# Fitting an antibody Fv to SH3 domain binding glutamate rich protein like 2

A phenylalanine on one of the target's helices sits in the middle of this site, with loops from both antibody chains gathered around its ring. The target is SH3 domain binding glutamate rich protein like 2, and the binder is an Fv. All structures and outcomes here come from computational predictions assessed at the interface, and nothing is measured.

Target sequence: MVIRVFIASSSASVAIKKRQQDVVRFLEANRIEFEEVDITMSEEKRQWMYKNIPEDRQPAQGNPLPPQIFSDDRYCGVSSCCGCHWMIY

Starting Fv: VH: EVQLLESGGGLVQPGGSLRLSCAASGFTFSEYIMNWVRQAPGKGLEWVSSIWSYENTAYYADSLKGRFTISRDNSKNTLYLQMNSLRAEDTAVYYCARDDRLAFDIWGQGTLVTVSS VL: QSVLTQPPSASGTPGQRVTISCTGTSSNTGAGLLISWYQQLPGTAPKLLIYGNNKRASGVPNRFSGSKSGTSASLAISGLRSEDFADYYCGTFDFSEMRTVFGGGTRLEIK

The two are predicted to dock like this:
């Protein structure tokens, strides 16, 4: 079983960079062996990521954004910043 | 000799507050994500909150409605849970647990919180 | 509804093999769940048995084994012993919400 994290190494979005970093740090802190899959320069890797996210998890418009986590070929999800919202209150 | 020891439980009235502590020893505390898990009498395990080893990023169960705050002091190897606006349904044994490899590999013995008038 | 569903009880006799199921049903969790299993003896804290679907925690006898197929996981206990009387919980980490979910627990009786 291999955990794969799809990322965009040259994303212009600060939010995407932060989420990618948080996922990687979380996996490292849990001592989980994983592979980063950089989609920036690979149409093949981007298309694979788009096609393998379940229909009910796809965005209403546009393409899914990194980071995305898979266990082998099965979708595990993407993190959100919900914890930050709860801590502020 | 990896150990976690909870303290700070007790009897408290509804609406009251309580701060739980979890003292860690035998491992590099700052390298691990830490969790609180509770168990109401006769019931199953319920995850409460986690706090990361980096930047103290924290997550909470939706059922807490913003009443609890997890924190850690890495210089003291101690995890905390501040519980405010306590309710009868918060009555439970509270465990701290170390997160490793996406599982809770070390648990404390728990501390009982009873919320009753 | 719980993300992870377990039968509330199971039973077996000494020496037999029993399995305890854990089934994911949440739309917020994908088929790629990583399942852990915990044993809670009466009056004690939970103890990790299995992590990563099928890997035994340190010190856990090989008569405890885990498996997973799709959204369904199983804990198998072979060579049942009276000390296996306990509550058993499955757990998983939900990457979408960055939180841990437990099943409702299964009480294993040894007859």
């Amino acid at each position: 079983m291999v955990i794969r994290v799809f990322i965009a190494s040259s994303s212009a979005s600060v939010a995407i960079k932060k989420r990618q970093q948080d996922v990687v740090r979380f996996l490292e802190a849990n001592r989980i062996e994983f592979e980063e899959v950089d989609i920036t320069m690979s149409e093949e890797k981007r298309q694979w990521m788009y096609k393998n996210i379940p229909e009910d998890r796809q965005p209403a418009q546009g393409n899914p954004l990194p980071p995305q986590i898979f266990s082998d070929d099965r979708y595990c999800g993407v993190s959100s910043c919900c914890g930050c919202h709860w801590m502020i209150y | 000799e990896v150990q976690l020891l909870e303290s700070g439980g007790g009897l408290v009235q509804p609406g009251g507050s309580l701060r739980l502590s979890c003292a860690a020893s035998g491992f590099t505390f700052s390298e691990y994500i830490m969790n609180w898990v509770r168990q109401a009498p006769g019931k199953g395990l319920e995850w409460v909150s986690s706090i990361w080893s980096y930047e103290n990023t924290a997550y909470y169960a939706d059922s807490l409605k913003g009443r609890f705050t997890i924190s850690r002091d890495n210089s003291k190897n101690t995890l905390y849970l501040q519980m405010n606006s306590l309710r009868a349904e918060d009555t439970a044994v509270y465990y701290c647990a170390r997160d490793d490899r996406l599982a809770f590999d070390i648990w404390g013995q728990g501390t009982l919180v009873t919320v009753s008038s | 509804q719980s993300v992870l569903t377990q039968p509330p009880s199971a039973s077996g006799t000494p020496g037999q093999r029993v399995t305890i199921s854990c089934t994911g049903t949440s739309s917020n969790t994908g088929a790629g769940l990583l399942i852990s299993w915990y044993q809670q003896l009466p009056g004690t804290a939970p103890k990790l048995l299995i992590y990563g679907n099928n890997k035994r925690a340190s010190g856990v006898p090989n008569r405890f084994s885990g498996s997973k197929s799709g959204t369904s996981a199983s804990l198998a206990i072979s060579g049942l012993r009276s000390e296996d009387f306990a509550d058993y919980y499955c757990g998983t980490f939900d990457f979408s919400e960055m939180r841990t979910v437990f099943g409702g627990g299964t009480r294993l009786e040894i007859k």

HC and LC mark the binder's heavy and light chains, each numbered sequentially, and residues without a chain label are the target's. The central phenylalanine is F26. At the start it touches HC I33, W52 and L102, and LC F93, F95 and M98. The heavy chain also covers the target's N30 and R31, while the light chain reaches its M1, R57 and R74. Each trial modifies the best design so far, the incumbent.

## CDR-H3 and the light-chain loops

For the binder carrying HC R101->K and LC N28->Q, predicted association with the target is favored over the starting design. HC K101 keeps the arginine's backbone hydrogen bonds to N30, LC Q28 just brushes R57, and HC E31 adds a backbone hydrogen bond to R31. These small changes don't single out a cause. The pair becomes the incumbent.

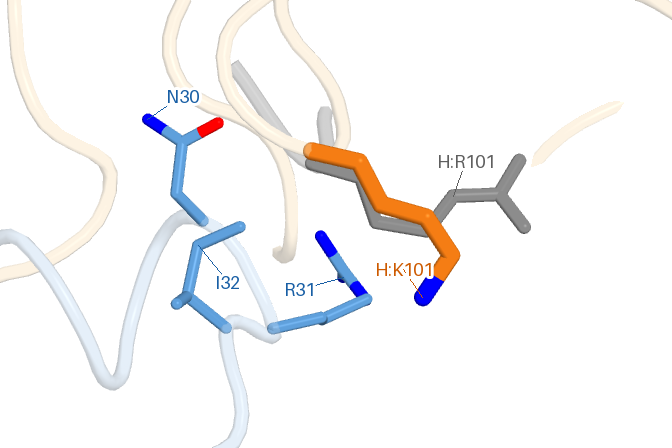
HC R101->K beside target N30, R31 and I32, with the old side chain gray, the new one orange and target residues blue. Dashes in these pictures mark polar contacts in a single prediction; only those that persist from model to model count as bonds in the text.

What LC G32->R with LC F93->L does, basically, is cut predicted binding sharply, so both are dropped. In the incumbent, LC G32 in CDR-L1 hydrogen-bonds backbone to backbone with Y75, and LC F93 in CDR-L3 rests on F26. The variant has no reliable pose. An arginine may not fit where glycine lies so close to a target strand, but either substitution could be responsible.

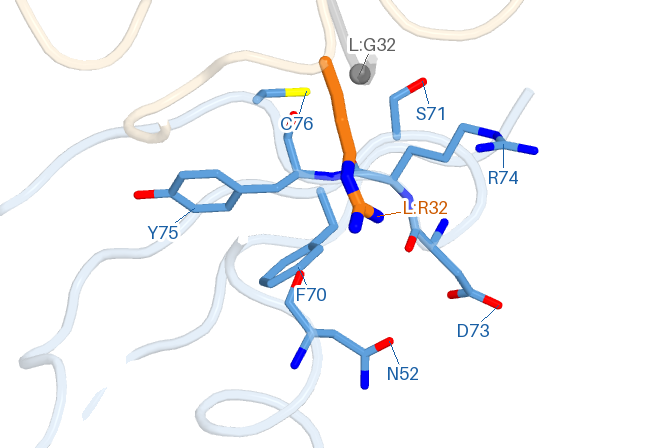
LC G32->R laid onto the earlier pose, near target S71, R74, Y75 and C76.

Our model estimates that HC D100->Y with LC S96->Q leaves binding about the same, and the incumbent stays. HC D100 trades its salt bridge to R31 for tyrosine packing. LC S96 trades hydrogen bonds with R19, R57 and V78 for glutamine packing on the last two, and the LC G32 bond to Y75 disappears. Added surface contact may offset the polar losses.

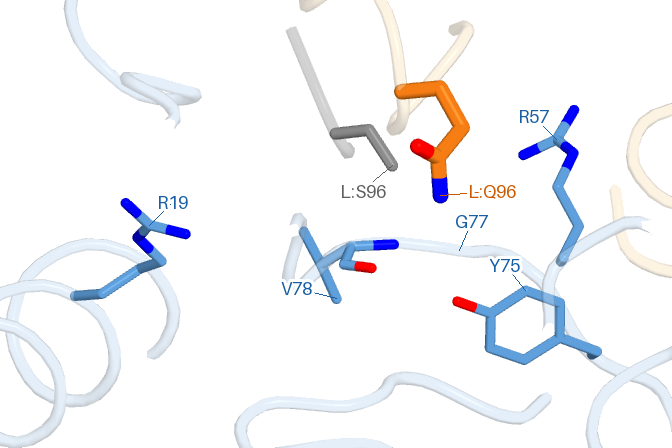
LC S96->Q among target R19, R57, Y75, G77 and V78.

## CDR-H2 and the light-chain contacts

HC S53->I with HC Y59->F is predicted to leave binding essentially unchanged, and neither is kept. In CDR-H2, the isoleucine settles against A29, which serine only grazed, and the phenylalanine moves from the edge of D22 onto H85 and W86. The pose shifts, HC E55 gains a salt bridge to K18 and LC G32 loses its bond to Y75, so this looks like an exchange of contacts.

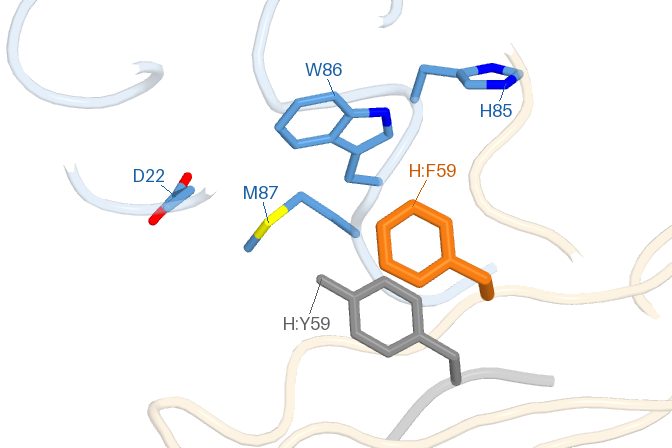
HC Y59->F with target D22, H85, W86 and M87.

The thing to know about LC S27->E with LC F95->Q is that it greatly weakens the predicted interaction, and it is discarded. LC S27 had a backbone hydrogen bond to R57, while LC F95 filled a hydrophobic patch formed by F26, L27, I69 and C76. No dependable pose emerges. Putting a polar amide in that patch is the likelier problem, though it isn't tested alone.

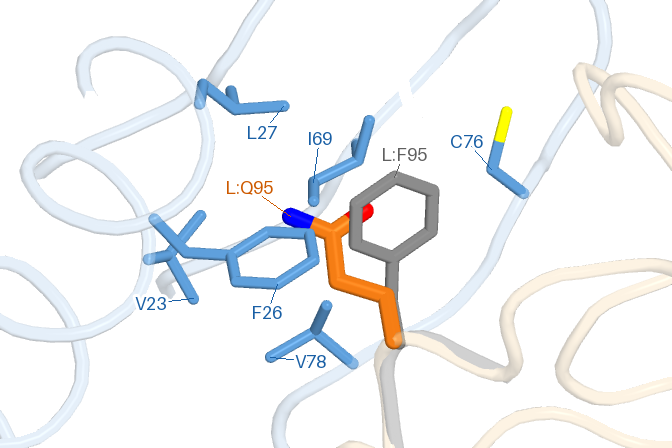
LC F95->Q laid onto the earlier pose, amid target F26, L27, I69 and C76.

The combination of LC Q28->N, A31->S and L34->Q appears inconsequential for predicted binding, so the incumbent stands. LC residue 28 still skims R57, LC residue 31 still skims R74 and Y75, and glutamine lies against M1 as leucine did. These CDR-L1 positions seem to accept polar side chains.

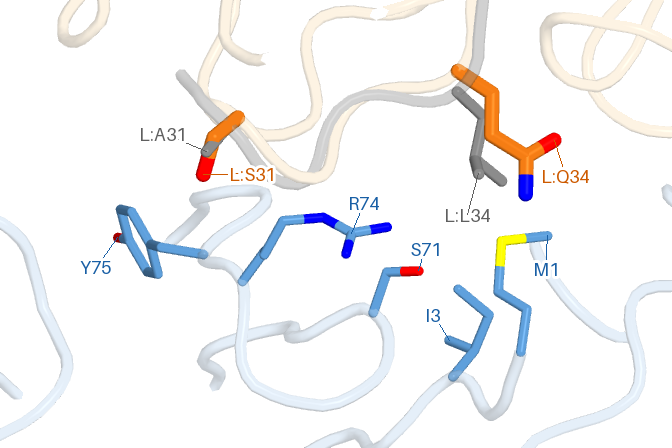
LC L34->Q and LC A31->S near target M1, I3, S71, R74 and Y75.

## The F26 helix and the polar rim

With HC D99->M and LC S96->N, predicted association is strongly favored over the incumbent, and both are carried forward. The CDR-H3 aspartate hardly reached N30, whereas methionine packs against both N30 and F26. LC N96 keeps serine's hydrogen bonds to R57 and the V78 backbone, loses the one to R19, and adds packing on R57 and G77. Replacing a charge beside F26 with a flexible hydrophobe plausibly outweighs the backbone bonds lost at HC K101 and LC G32, although the asparagine may contribute too.

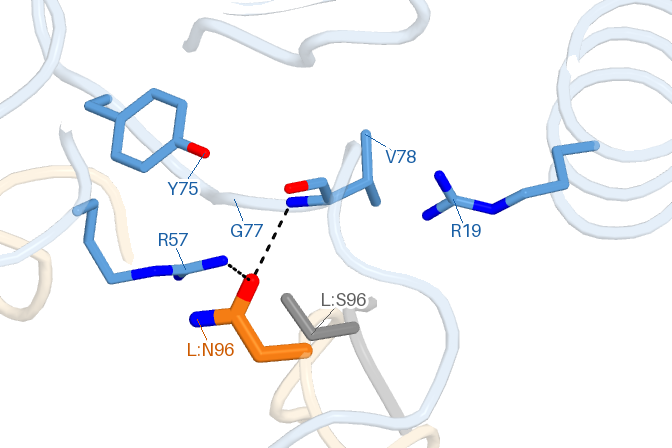
LC S96->N with target R19, R57, Y75, G77 and V78.

LC T29->D with LC E97->G basically leaves modelled binding as it was, and is not adopted. Threonine's packing on R57 and Y75 goes, and the aspartate forms no lasting contact despite the nearby arginine. LC residue 97 has no stable partner in either form, while HC Y54 picks up a hydrogen bond to the F26 backbone.

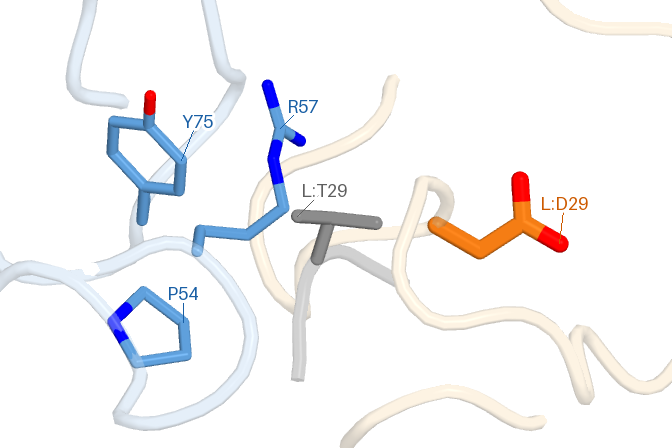
LC T29->D near target P54, R57 and Y75.

The model puts HC D100->S with LC A31->D about level with the incumbent, which remains. Serine gives up the salt bridge to R31, while the new aspartate forms one with R74, where alanine only packed. The pose shifts, and the two salt bridges may roughly cancel.

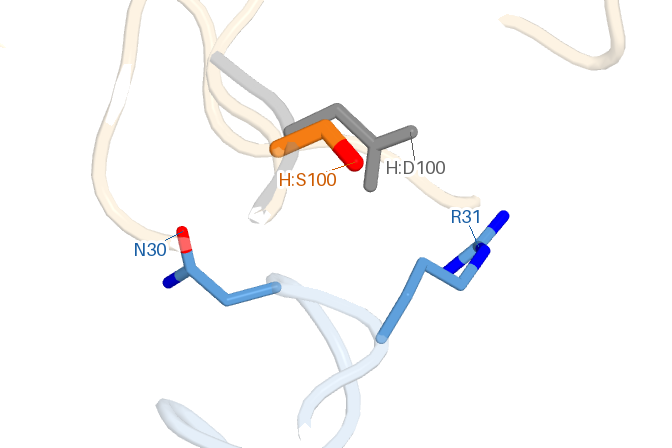
HC D100->S beside target N30 and R31.

No real change in binding is predicted for HC E31->I, HC I33->G and LC N96->D together, so they are set aside. The CDR-H1 substitutions remove a salt bridge to R31 and packing on F26 and A29. LC D96 forms a salt bridge with R57 and hydrogen-bonds to the V78 and S79 backbone. In the shifted pose, HC W52 reaches A29 and N30 and HC Y54 reaches F26, perhaps covering for the missing isoleucine.

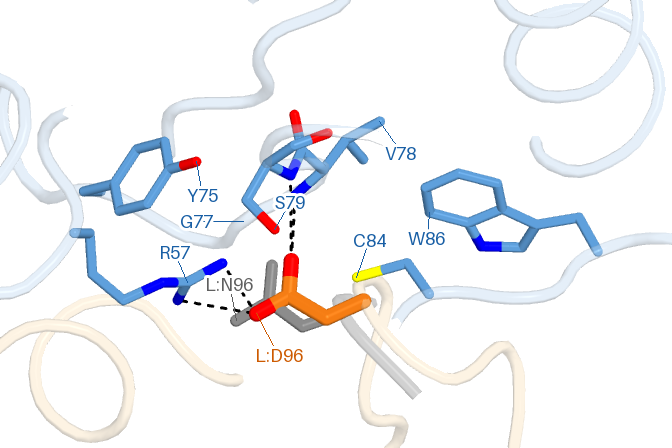
LC N96->D among target R57, V78, S79 and W86.

## Hydrophobic surfaces around F26 and M1

The point about LC L34->I with LC M98->F is that it strengthens the predicted interaction, making this the new incumbent. Isoleucine keeps leucine's contact with M1 and adds S71. Phenylalanine keeps methionine's contact with F26 and adds V23, a helical turn away, while HC Y54 gains a hydrogen bond to Q21. Both new side chains cover more of the target, a plausible source of the gain.

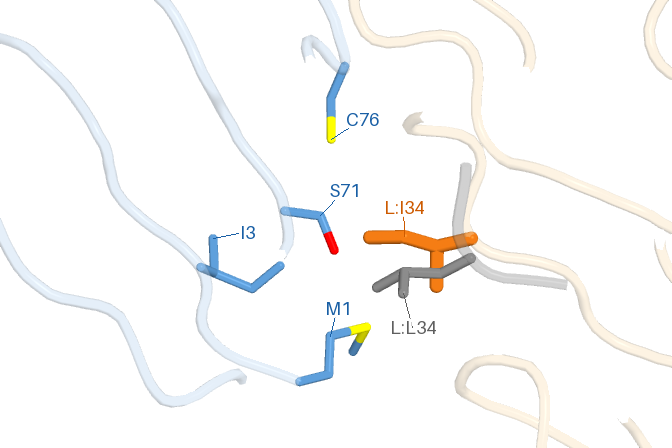
LC L34->I with target M1, I3, S71 and C76.

HC Y32->D, HC E55->L and LC F95->W together appear neutral for computed binding and are not retained. HC D32 replaces packing on R31 with a salt bridge, while HC L55 gives up the salt bridge to K18. LC W95 holds the hydrophobic patch, extends to V78 and makes a backbone hydrogen bond to W86, though LC F98 loses V23. The patch evidently has room for a larger aromatic ring.

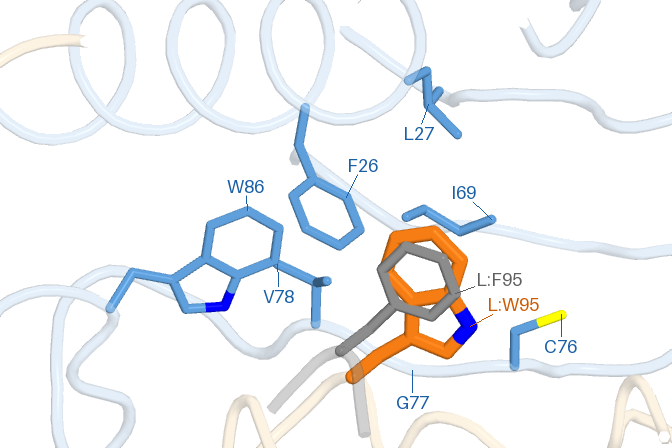
LC F95->W against target F26, L27, I69, C76, V78 and W86.

For the binder carrying LC Q28->N, A31->S and F93->I, modelled association is favored over the incumbent, and all three are kept. LC N28 grazes R57 instead of D56, and LC S31 touches R74 more lightly than alanine did. Isoleucine takes over the contact with F26. Nearby, LC F98 gains D22 and LC N96 hydrogen-bonds to R19, while the heavy chain loses its bonds to Q21 and K18. The first two substitutions were part of an earlier neutral trial, which hints that the smaller LC I93 helps CDR-L3 settle, but the background differs.

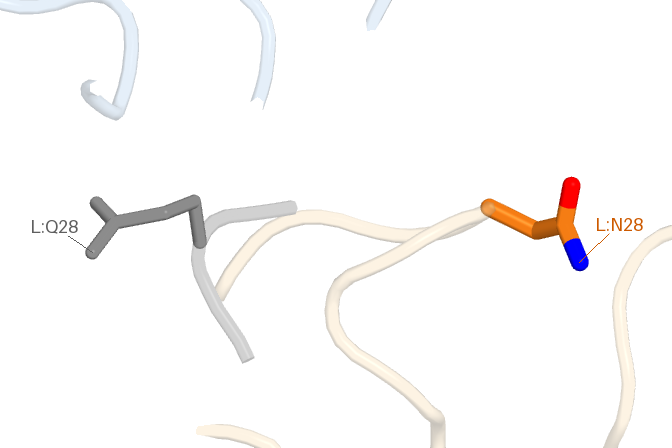
LC Q28->N with the old binder laid onto the new pose and no target residue close enough to draw.

What LC I34->Q with LC F98->M does is reduce predicted binding, so the incumbent holds. Glutamine only brushes M1 and I3, where isoleucine packed on M1 and S71. Methionine keeps V23 and F26 but loses D22, and LC N96 swaps its R19 bond for one to the V78 backbone. Since LC Q34 was tolerated earlier, losing the aromatic ring may matter more.

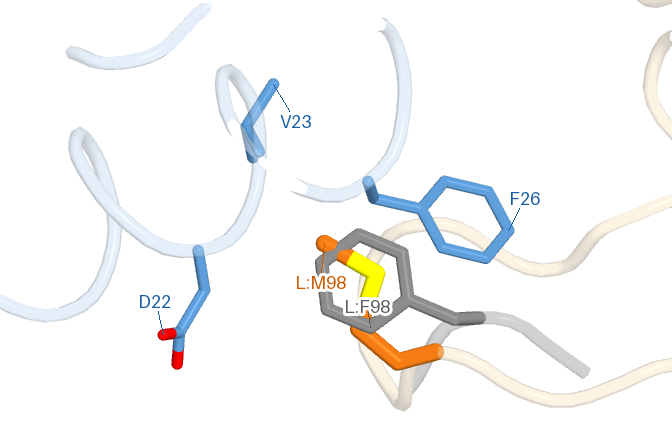
LC F98->M beside target D22, V23 and F26.

## The edges near R31, Y75 and R19

Our model estimates that HC Y32->N, LC G30->P and LC N96->S together make little difference to binding, and none is kept. HC residue 32 loses its packing on R31, and LC residue 96 its hydrogen bond to R19. Proline lies against Y75 and C76, where glycine barely reached Y75, and may compensate. Serine's tolerance here also suggests that HC M99 supplied much of the earlier large gain.

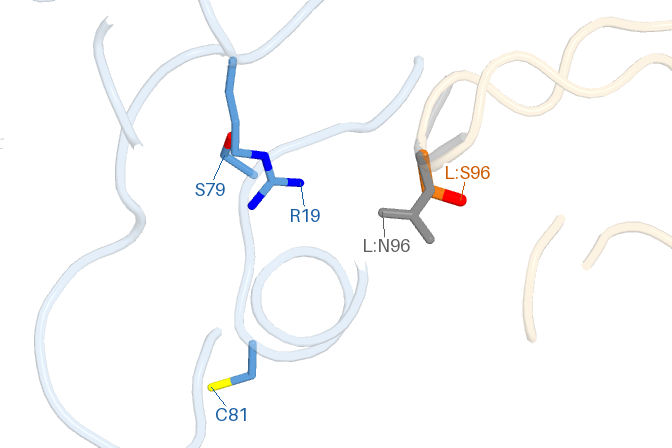
LC N96->S near target R19, S79 and C81.

LC G32->I with LC N96->Y is predicted to weaken binding, and both are dropped. Isoleucine loses glycine's backbone bond to Y75 and finds no replacement, while tyrosine hydrogen-bonds to R19 through backbone. Earlier variants lost the Y75 bond without an overall penalty, so bulk at one or both positions may be the issue.

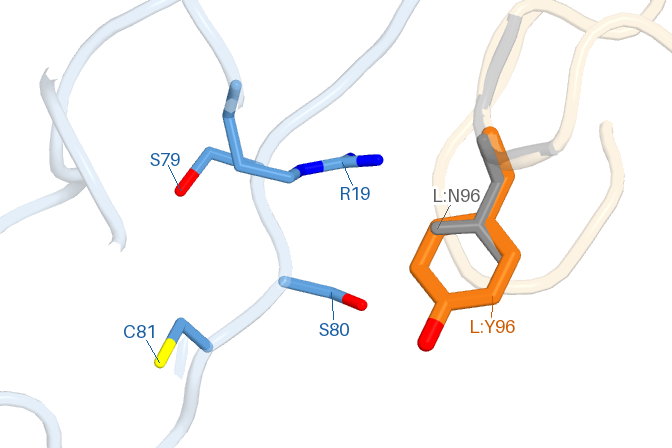
LC N96->Y with target R19, S79, S80 and C81.

HC Y32->F with LC S27->K leaves the predicted interaction much as it is, and the incumbent stays. Phenylalanine packs on R31 as tyrosine did, suggesting the hydroxyl is dispensable. Lysine, like serine, only skims D56 and R57. HC K101 gains contact with I32 as HC E31 loses its backbone bond to R31.

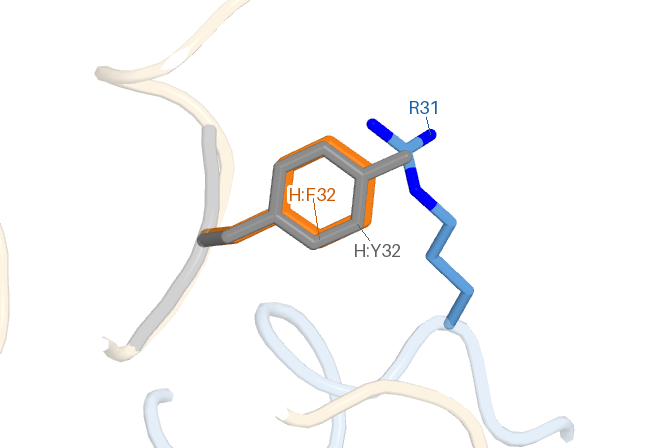
HC Y32->F beside target R31.

## The whole interface

The best design carries HC D99->M and R101->K, plus LC A31->S, L34->I, F93->I, S96->N and M98->F, with LC residue 28 back at asparagine. It has a confidently modelled interface and is predicted to bind far better than the start.

Final Fv: VH: EVQLLESGGGLVQPGGSLRLSCAASGFTFSEYIMNWVRQAPGKGLEWVSSIWSYENTAYYADSLKGRFTISRDNSKNTLYLQMNSLRAEDTAVYYCARMDKLAFDIWGQGTLVTVSS VL: QSVLTQPPSASGTPGQRVTISCTGTSSNTGSGLIISWYQQLPGTAPKLLIYGNNKRASGVPNRFSGSKSGTSASLAISGLRSEDFADYYCGTIDFNEFRTVFGGGTRLEIK

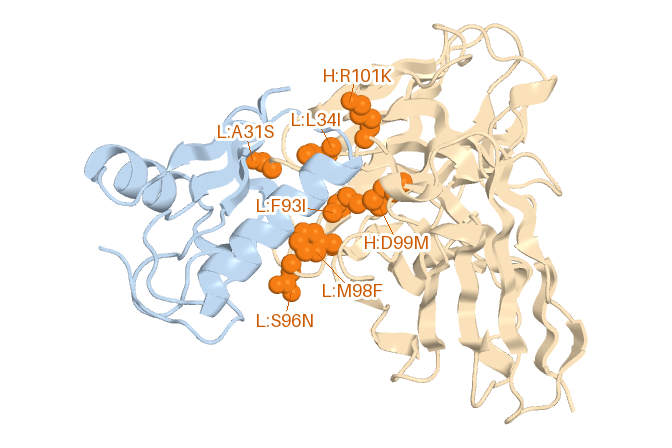
The final complex, target pale blue and binder pale orange, with side chains that differ from the start as orange spheres.

The predictions favor hydrophobic cover around the target's F26: methionine at HC 99, isoleucine at LC 93 and phenylalanine at LC 98, alongside the original HC W52 and L102. LC 95 suits an aromatic, phenylalanine or tryptophan, against F26, I69 and C76, and isoleucine at LC 34 fits M1 and S71. HC K101 and L102 hold N30 through backbone hydrogen bonds.

The rim is more forgiving. HC E31 and D100 pair with the target's R31, but either can be traded for contacts elsewhere, and LC 96 accepts small or medium polar residues. Extra salt bridges bring no clear predicted gain. With the caveat that substitutions are always tested in groups, the predictions argue for keeping glycine at LC 32 and avoiding a polar residue at LC 95, an acid at HC 99, loss of the ring at LC 98 and possibly a bulky aromatic at LC 96.